Editing a minibinder against a thiol:disulfide interchange protein

The target is a thiol:disulfide interchange protein from Enterobacteriaceae.

Target sequence: MLKKMLLPLLCCLLAMNTLTAAQAAQAAQAAQAAQAAQAQEGRHYTQLAKPVQDAADVVEFFSFYCPPCAAFAGRYGVTSAVEKVLPADTRIVKYHVSSMGAFGEALTEAWSVARALGVESQVEIPLFRAVQEKRSIKSKADIRQVFIDAGVPAEQYDSAINSLVVRAMTATQIQAAEEFGVTGTPSFFVKGKYLIRNGGIESMTEEGYGSAFSEIVRDLLQKKQA

Starting binder sequence: QPTFESLNTKDLKEARRKFMEILERLLAEGNDDIADDLREILAYVEKLDDDDDDDDDSKLNIIEELFRAVLKMLKARQQ

Predicted structure:
Amino acid sequence: MLKKMLLPLLCCLLAMNTLTAAQAAQAAQAAQAAQAAQAQEGRHYTQLAKPVQDAADVVEFFSFYCPPCAAFAGRYGVTSAVEKVLPADTRIVKYHVSSMGAFGEALTEAWSVARALGVESQVEIPLFRAVQEKRSIKSKADIRQVFIDAGVPAEQYDSAINSLVVRAMTATQIQAAEEFGVTGTPSFFVKGKYLIRNGGIESMTEEGYGSAFSEIVRDLLQKKQA
Amino acid sequence: QPTFESLNTKDLKEARRKFMEILERLLAEGNDDIADDLREILAYVEKLDDDDDDDDDSKLNIIEELFRAVLKMLKARQQ
Repeated sequence: MLKKMLLPLLCCLLAMNTLTAAQAAQAAQAAQAAQAAQAQEGRHYTQLAKPVQDAADVVEFFSFYCPPCAAFAGRYGVTSAVEKVLPADTRIVKYHVSSMGAFGEALTEAWSVARALGVESQVEIPLFRAVQEKRSIKSKADIRQVFIDAGVPAEQYDSAINSLVVRAMTATQIQAAEEFGVTGTPSFFVKGKYLIRNGGIESMTEEGYGSAFSEIVRDLLQKKQA
Repeated sequence: QPTFESLNTKDLKEARRKFMEILERLLAEGNDDIADDLREILAYVEKLDDDDDDDDDSKLNIIEELFRAVLKMLKARQQ
């Protein structure tokens, strides 16, 4: 009688112990995930002394001369990872800085053409390769040739580069780099006031870096006003 | 103190509609000194695809940038 009751009671105690341990492990994993997602000032980001009004929710600055910018666009997939984790109504914009390299301003103008024609995905990697791998950009005509080789009709490129629309977009990018106080690339600004510290974001893998980066961006977008 | 200057929408179709109405009104009011510039911007905005489109965020950003460019043109004329 005692042996028969002792065995079911022991199984219940063992089952209760394993469920309690599983609940504690799940709670610890959830707490670690929540802390891993929390952005920390000084470690993951800094604040601008003068916030930028009217900014898009996320503004990225890059240069075709910037080697880590090529990594962000390529193997890290940072821009893509950020777009995937944010609400659909989040405004994200990517601006080219003019201050790097002999053709920095000409490449900002070319990026305006790509944006105006909606061909960013066709020319971004080819432009990185032309600048950094082939080192074939020696004139504005060489930039134009990259677009043509990527399948952009020459007539469309020539019409766009001479347009008021492209001039306005080019001026906007130059003025934005000054207003945000951009001193390096790639750089991400959130809500016009949080500058992400790329070196403060940790990941065990290159693929995981984009995800870790995007979680910091998401946290900063949700941060309440001080 | 400058006020926030935006079309105040995250919907591409609404932003395009609002901006086109502003441009058409400015042209109807004369503004002959900037009319060619306004017509070029209007022609671009008219051609923006408002059908189901994967790059709505990019187009919205361009519309907002162009709207601010027009506001700068108007402010420069007040000087």

All structures and binding effects described here are computed predictions that only experiments could confirm.

Q: With the starting design as the reference, what do I62->Y and R68->H in the binder's third helix do?

A: They are predicted to weaken binding greatly. In the reference, binder I62 rests against target M169, while binder R68 hydrogen-bonds to the backbone of target D54 and lies near the like-charged target R91. The mutant cannot be placed reliably on the target. Tyrosine may be too bulky beside the methionine, but the two edits cannot be separated here, and neither is kept.

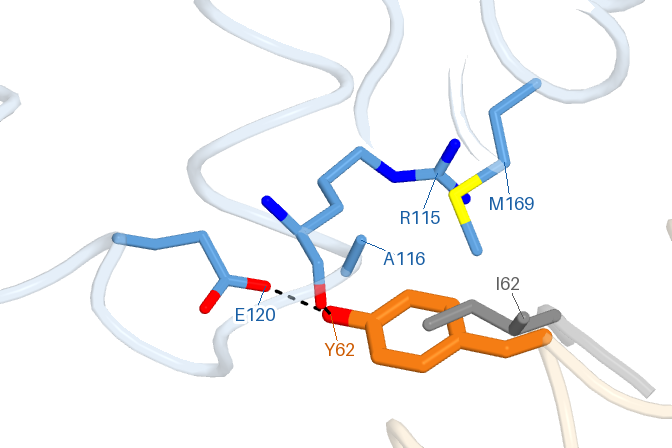
Binder I62->Y near target R115, A116 and M169, with the old side chain in gray, the new one in orange and target residues in blue. In every panel, a dashed line is a polar contact in that particular model; a bond that most other predictions lack is treated as absent in the text.

Q: What about K72->Q, further along that helix?

A: It is predicted to be harmless but brings no gain, so the reference stays. Both lysine and glutamine hydrogen-bond to target Q175, which suggests that this contact does not depend on a positive charge.

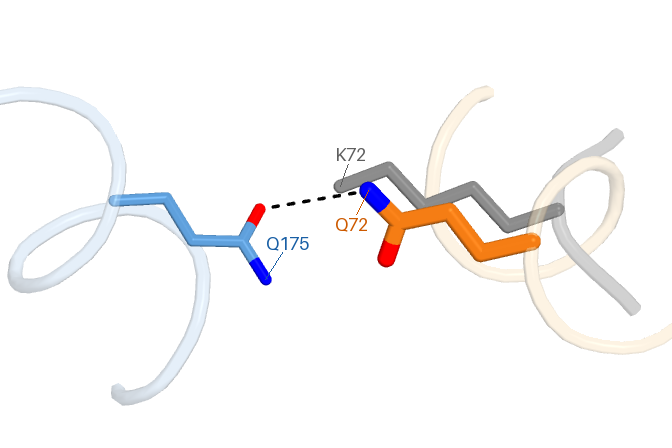
Binder K72->Q beside target Q175.

Q: How does the binder fare with Y44->I in its second helix and E64->I in its third?

A: It is predicted to bind far worse, and both edits are dropped. Binder Y44 lies against target A116 and V165 and hydrogen-bonds to the A116 backbone, whereas binder E64 only grazes target R91. No dependable arrangement emerges for the mutant. Isoleucine may lack the reach of the aromatic ring, though the other edit could contribute.

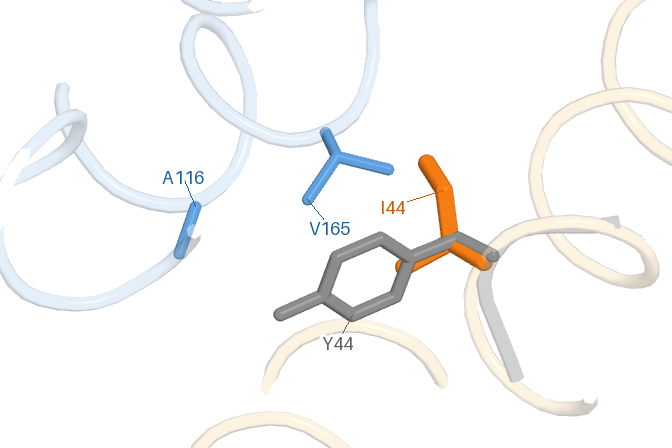
Binder Y44->I, overlaid on the reference pose, with target A116 and V165.

Q: What happens when R68->H is paired with F4->Y in the binder's opening loop?

A: Predicted binding is about the same, and the reference is retained. Neither aromatic residue at position 4 makes a lasting target contact in this comparison. Histidine gives up the arginine's contacts with target D54, so these appear dispensable. That points to I62->Y as the likelier problem in the first mutant.

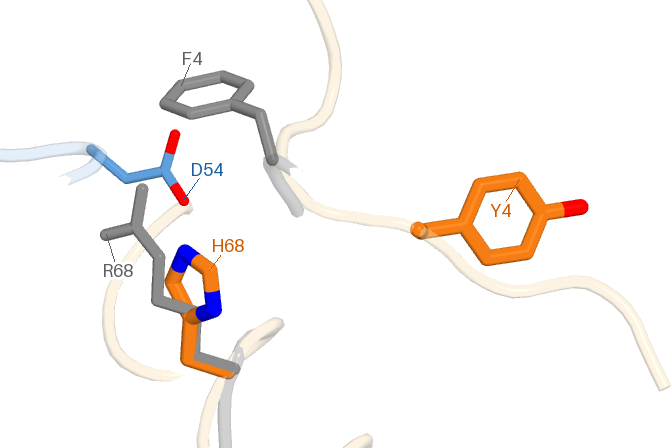
Binder R68->H and F4->Y with target D54.

Q: What is the effect of N61->Q with L66->Y, both in the binder's third helix?

A: The pair is predicted to weaken binding sharply and is set aside. Binder N61 hydrogen-bonds to target R91 and the backbone of target I92 while touching target V93, and binder L66 sits against target V165. The mutant's position on the target is uncertain. Glutamine's extra carbon could misalign the hydrogen bonds, or tyrosine could crowd the valine.

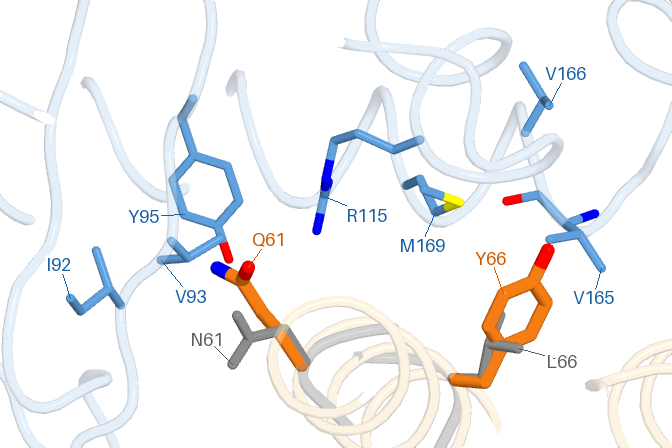
Binder N61->Q and L66->Y, overlaid on the reference pose, near target I92, V93, V165 and M169.

Q: What does D37->M in the binder's second helix do?

A: This edit is predicted to be very harmful and is discarded. Methionine touches target L164, as aspartate does, but the binder shifts: its I41 loses target L164 and its L60 loses target R91. A hydrophobic residue might seem a natural partner for leucine, yet here it may draw the binder away from its other contacts.

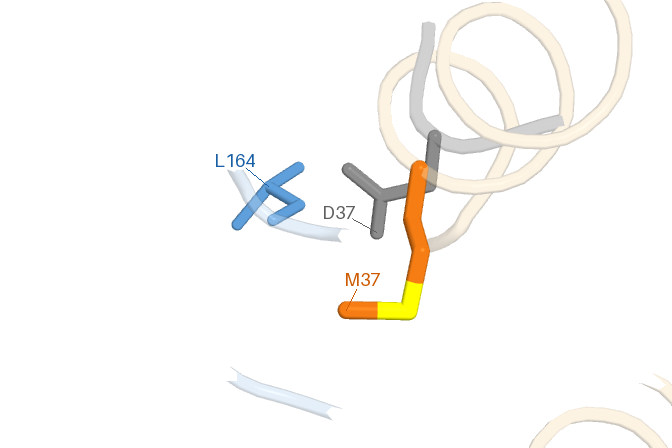
Binder D37->M beside target L164.

Q: What comes of D53->K and D54->I, in the loop between the binder's second and third helices?

A: Together they are predicted to strengthen binding, and this mutant becomes the reference. Neither aspartate holds a contact with the target. Now binder K53 lies against target G118, and binder I54 covers target L117 and G118. Elsewhere, binder S6 comes to touch target D54. Isoleucine and the carbon chain of lysine plausibly suit this nonpolar patch better than short acidic groups, although each edit's share is unknown.

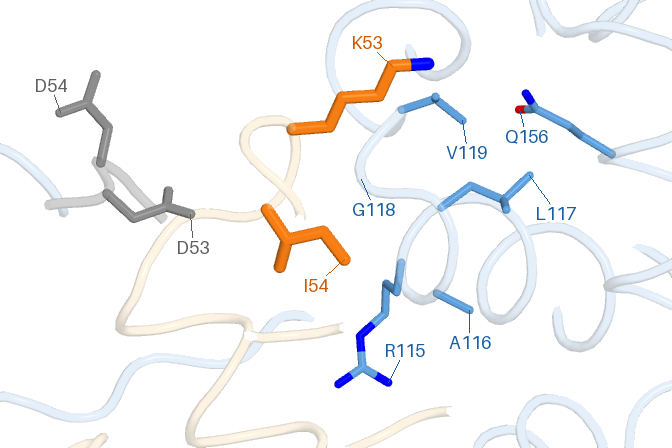
Binder D53->K and D54->I near target L117 and G118, with the previous binder overlaid on the new pose.

Q: How do D37->L in the binder's second helix and L60->A in its third turn out?

A: The mutant is predicted to bind much worse and is not kept. It adopts a different orientation, with binder L37 against target R115 and M169 instead of L164. Binder A60 lacks the leucine's contact with target R91. Either edit could be responsible, but both hydrophobic replacements at position 37 coincide with a displaced binder.

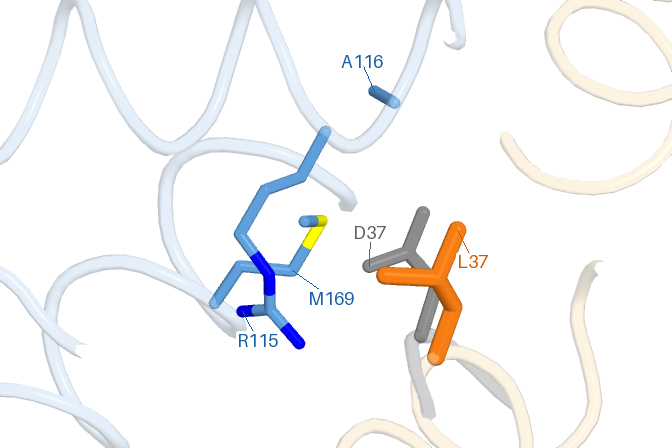
Binder D37->L near target R115 and M169, with the reference binder overlaid on the mutant's pose.

Q: What if Y44->I is combined with T3->Q in the binder's opening loop?

A: The combination is predicted to be very harmful, so the reference stands. Binder T3 has no regular target partner, while binder Y44 touches target V165 and hydrogen-bonds to the backbone of target A116. Once more, no trustworthy placement is found. Since both mutants containing Y44->I fare so poorly, that edit is the likely cause.

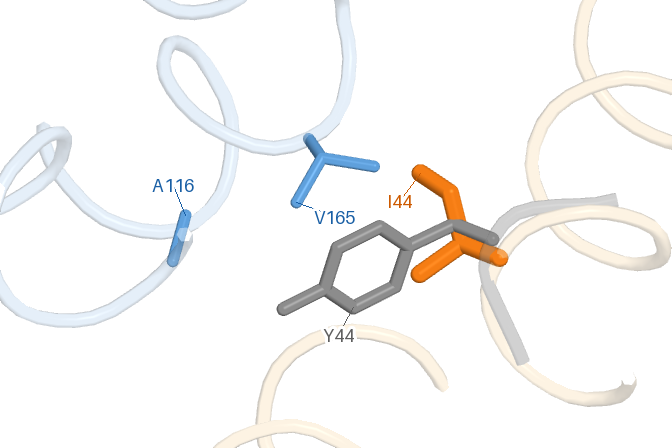
Binder Y44->I, superimposed on the reference pose, beside target A116 and V165.

Q: And Y44->F, together with D51->N in the loop after the binder's second helix?

A: This mutant is predicted to bind better and takes over as the reference. Phenylalanine gives up the hydrogen bond to the backbone of target A116, but its ring rests on both A116 and V165. The ring therefore seems to matter more than the hydroxyl on this nonpolar surface. Binder N51 just brushes target A116 and L117, where aspartate has no lasting contact, and removes a negative charge from an acidic loop. The gain could come from either edit.

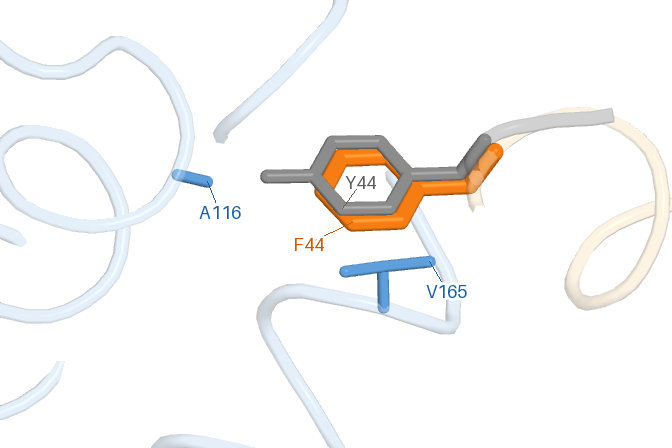
Binder Y44->F with target A116 and V165.

Q: What does N51->F do at that same loop position?

A: It is predicted to weaken binding severely, so asparagine stays. Binder N51 makes only glancing contact with target A116 and L117, and with phenylalanine the complex cannot be modelled reliably. The contacts do not explain so large a loss. Perhaps the ring has no room or changes the loop's shape.

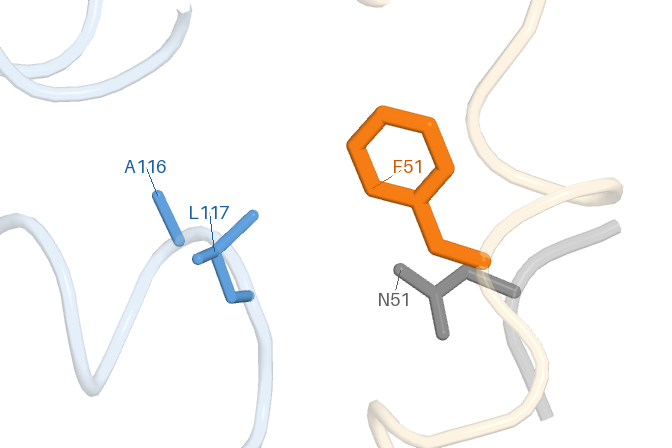
Binder N51->F near target A116 and L117.

Q: How about D57->S, near the start of the binder's third helix?

A: It is predicted to be helpful, and the mutant becomes the reference. The aspartate only skims target A88 and T90, whereas serine hydrogen-bonds to the backbone of target T90 and I92. A small hydroxyl can both donate and accept hydrogen bonds, which probably suits this stretch of backbone better than a charged group that can only accept them.

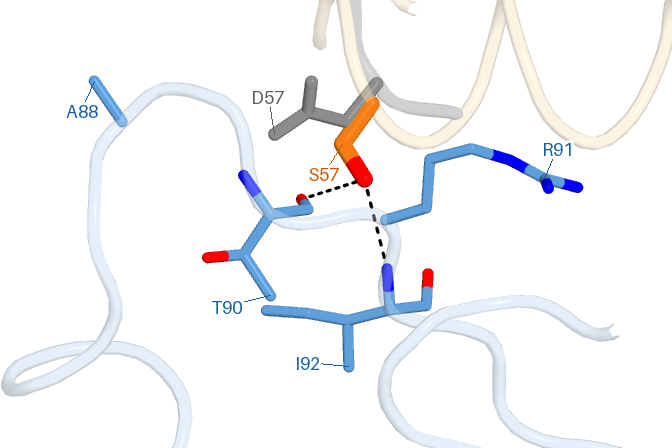
Binder D57->S with target A88, T90, R91 and I92.

Q: What follows from N61->D and L66->K in the same helix?

A: They are predicted to weaken binding drastically, and neither is carried forward. The mutant has no convincing position on the target. Aspartate lacks the amide with which binder N61 can donate a hydrogen bond to the backbone of target I92. Lysine brings a charge to where binder L66 meets the nonpolar target V165. Either change could account for the loss.

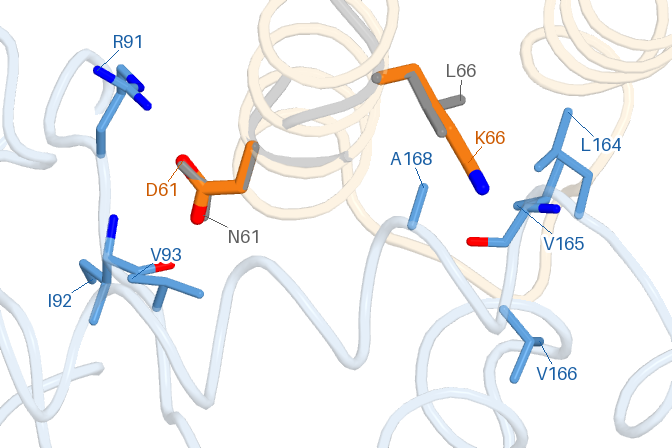
Binder N61->D and L66->K, overlaid on the reference pose, near target R91, I92, V93 and V165.

Q: How does the binder respond to S58->Q and N61->E, also in its third helix?

A: It is predicted to bind worse, leaving the reference unchanged. Binder E61 forms a salt bridge with target R91, and binder Q58 hydrogen-bonds to the backbone of target I92, where S58 has no regular contact. However, the asparagine's contacts with target I92 and V93 disappear. Binder S57 also loses its hydrogen bond to target T90, and binder S6 parts from target D54. The new interactions apparently do not make up for the old ones.

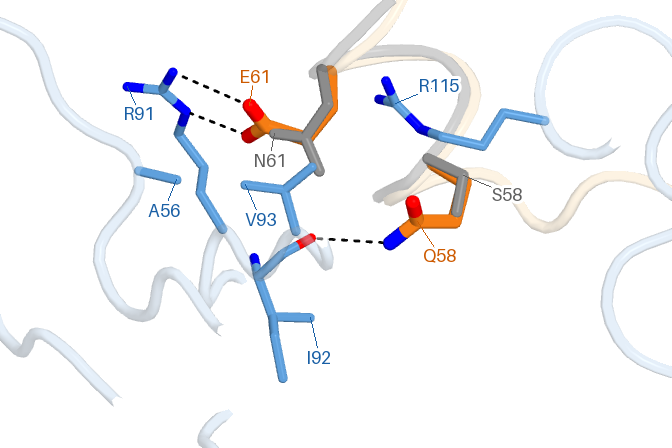
Binder S58->Q and N61->E with target R91, I92 and V93.

Q: What does L66->F do by itself?

A: It is predicted to be harmful, so leucine is retained. Binder L66 touches target V165, and phenylalanine extends this to target A168 and M169. Binder K10 also gains a hydrogen bond to the backbone of target D89. Yet binder N61 loses target V93, and binder S6 loses target D54. The larger ring may improve local packing at the expense of the wider fit.

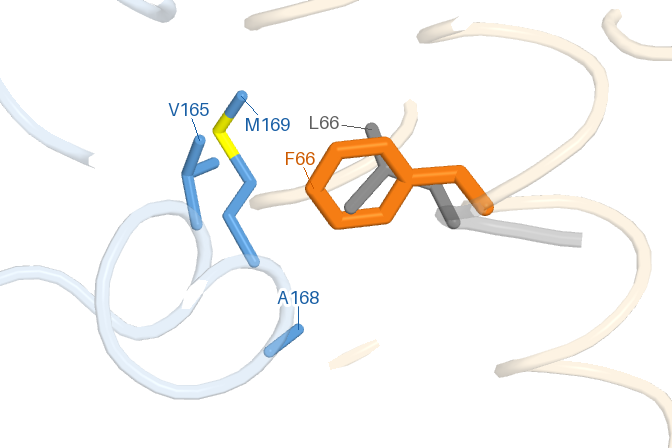
Binder L66->F with target V165, A168 and M169.

Q: What does S58->Q do without an edit at position 61?

A: It is predicted to leave binding essentially unchanged and is not adopted. Glutamine again adds a hydrogen bond to the backbone of target I92, with no evident benefit. This suggests that N61->E causes the loss when the two are paired.

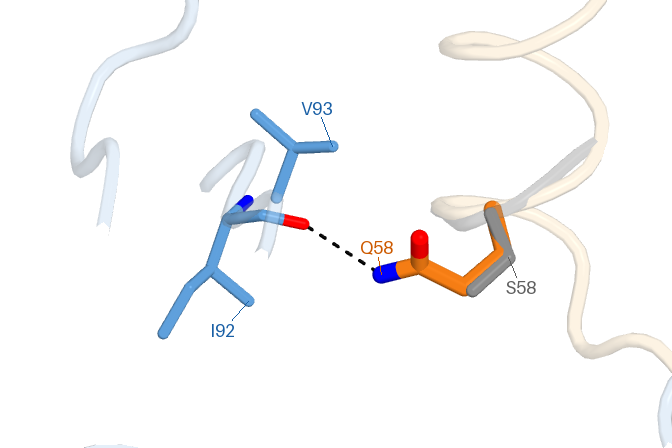
Binder S58->Q beside target I92 and V93.

The best design overall carries Y44->F, D51->N, D53->K, D54->I and D57->S. It is predicted to bind far better than the starting design, and its interface is modelled with confidence.

Final binder sequence: QPTFESLNTKDLKEARRKFMEILERLLAEGNDDIADDLREILAFVEKLDDNDKIDDSSKLNIIEELFRAVLKMLKARQQ

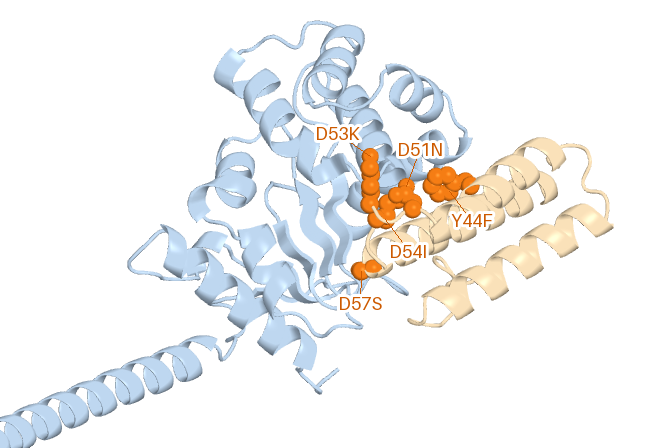
The whole final complex, with the target in pale blue, the binder in pale orange and side chains that differ from the start as orange spheres.

The predictions favor closely fitting nonpolar side chains against the target's helices: binder I41 on target L164, binder F44 on target A116 and V165, binder I62 on target M169 and binder L66 on target V165. Position 44 appears to need an aromatic ring, while 62 and 66 do best with their aliphatic residues. In the binder's connecting loop, the pair K53 and I54 is favored over aspartates beside target L117 and G118.

Along target T90 to V93, the predictions favor short, neutral hydrogen-bonding residues, namely binder S57 and N61. Binder position 72 accepts lysine or glutamine opposite target Q175. Salt bridges from binder K10 to target D57 and from binder E65 to target R115 also belong to the modelled interface, as does binder E40 on target L164, though no mutant tests them.

The predictions argue against methionine at binder position 37 and phenylalanine at 51 or 66. Less directly, paired edits caution against leucine at 37, isoleucine at 44, tyrosine at 62, tyrosine or lysine at 66, and glutamine or an acid at 61. On this target, they favor an added contact only when the surrounding fit is preserved.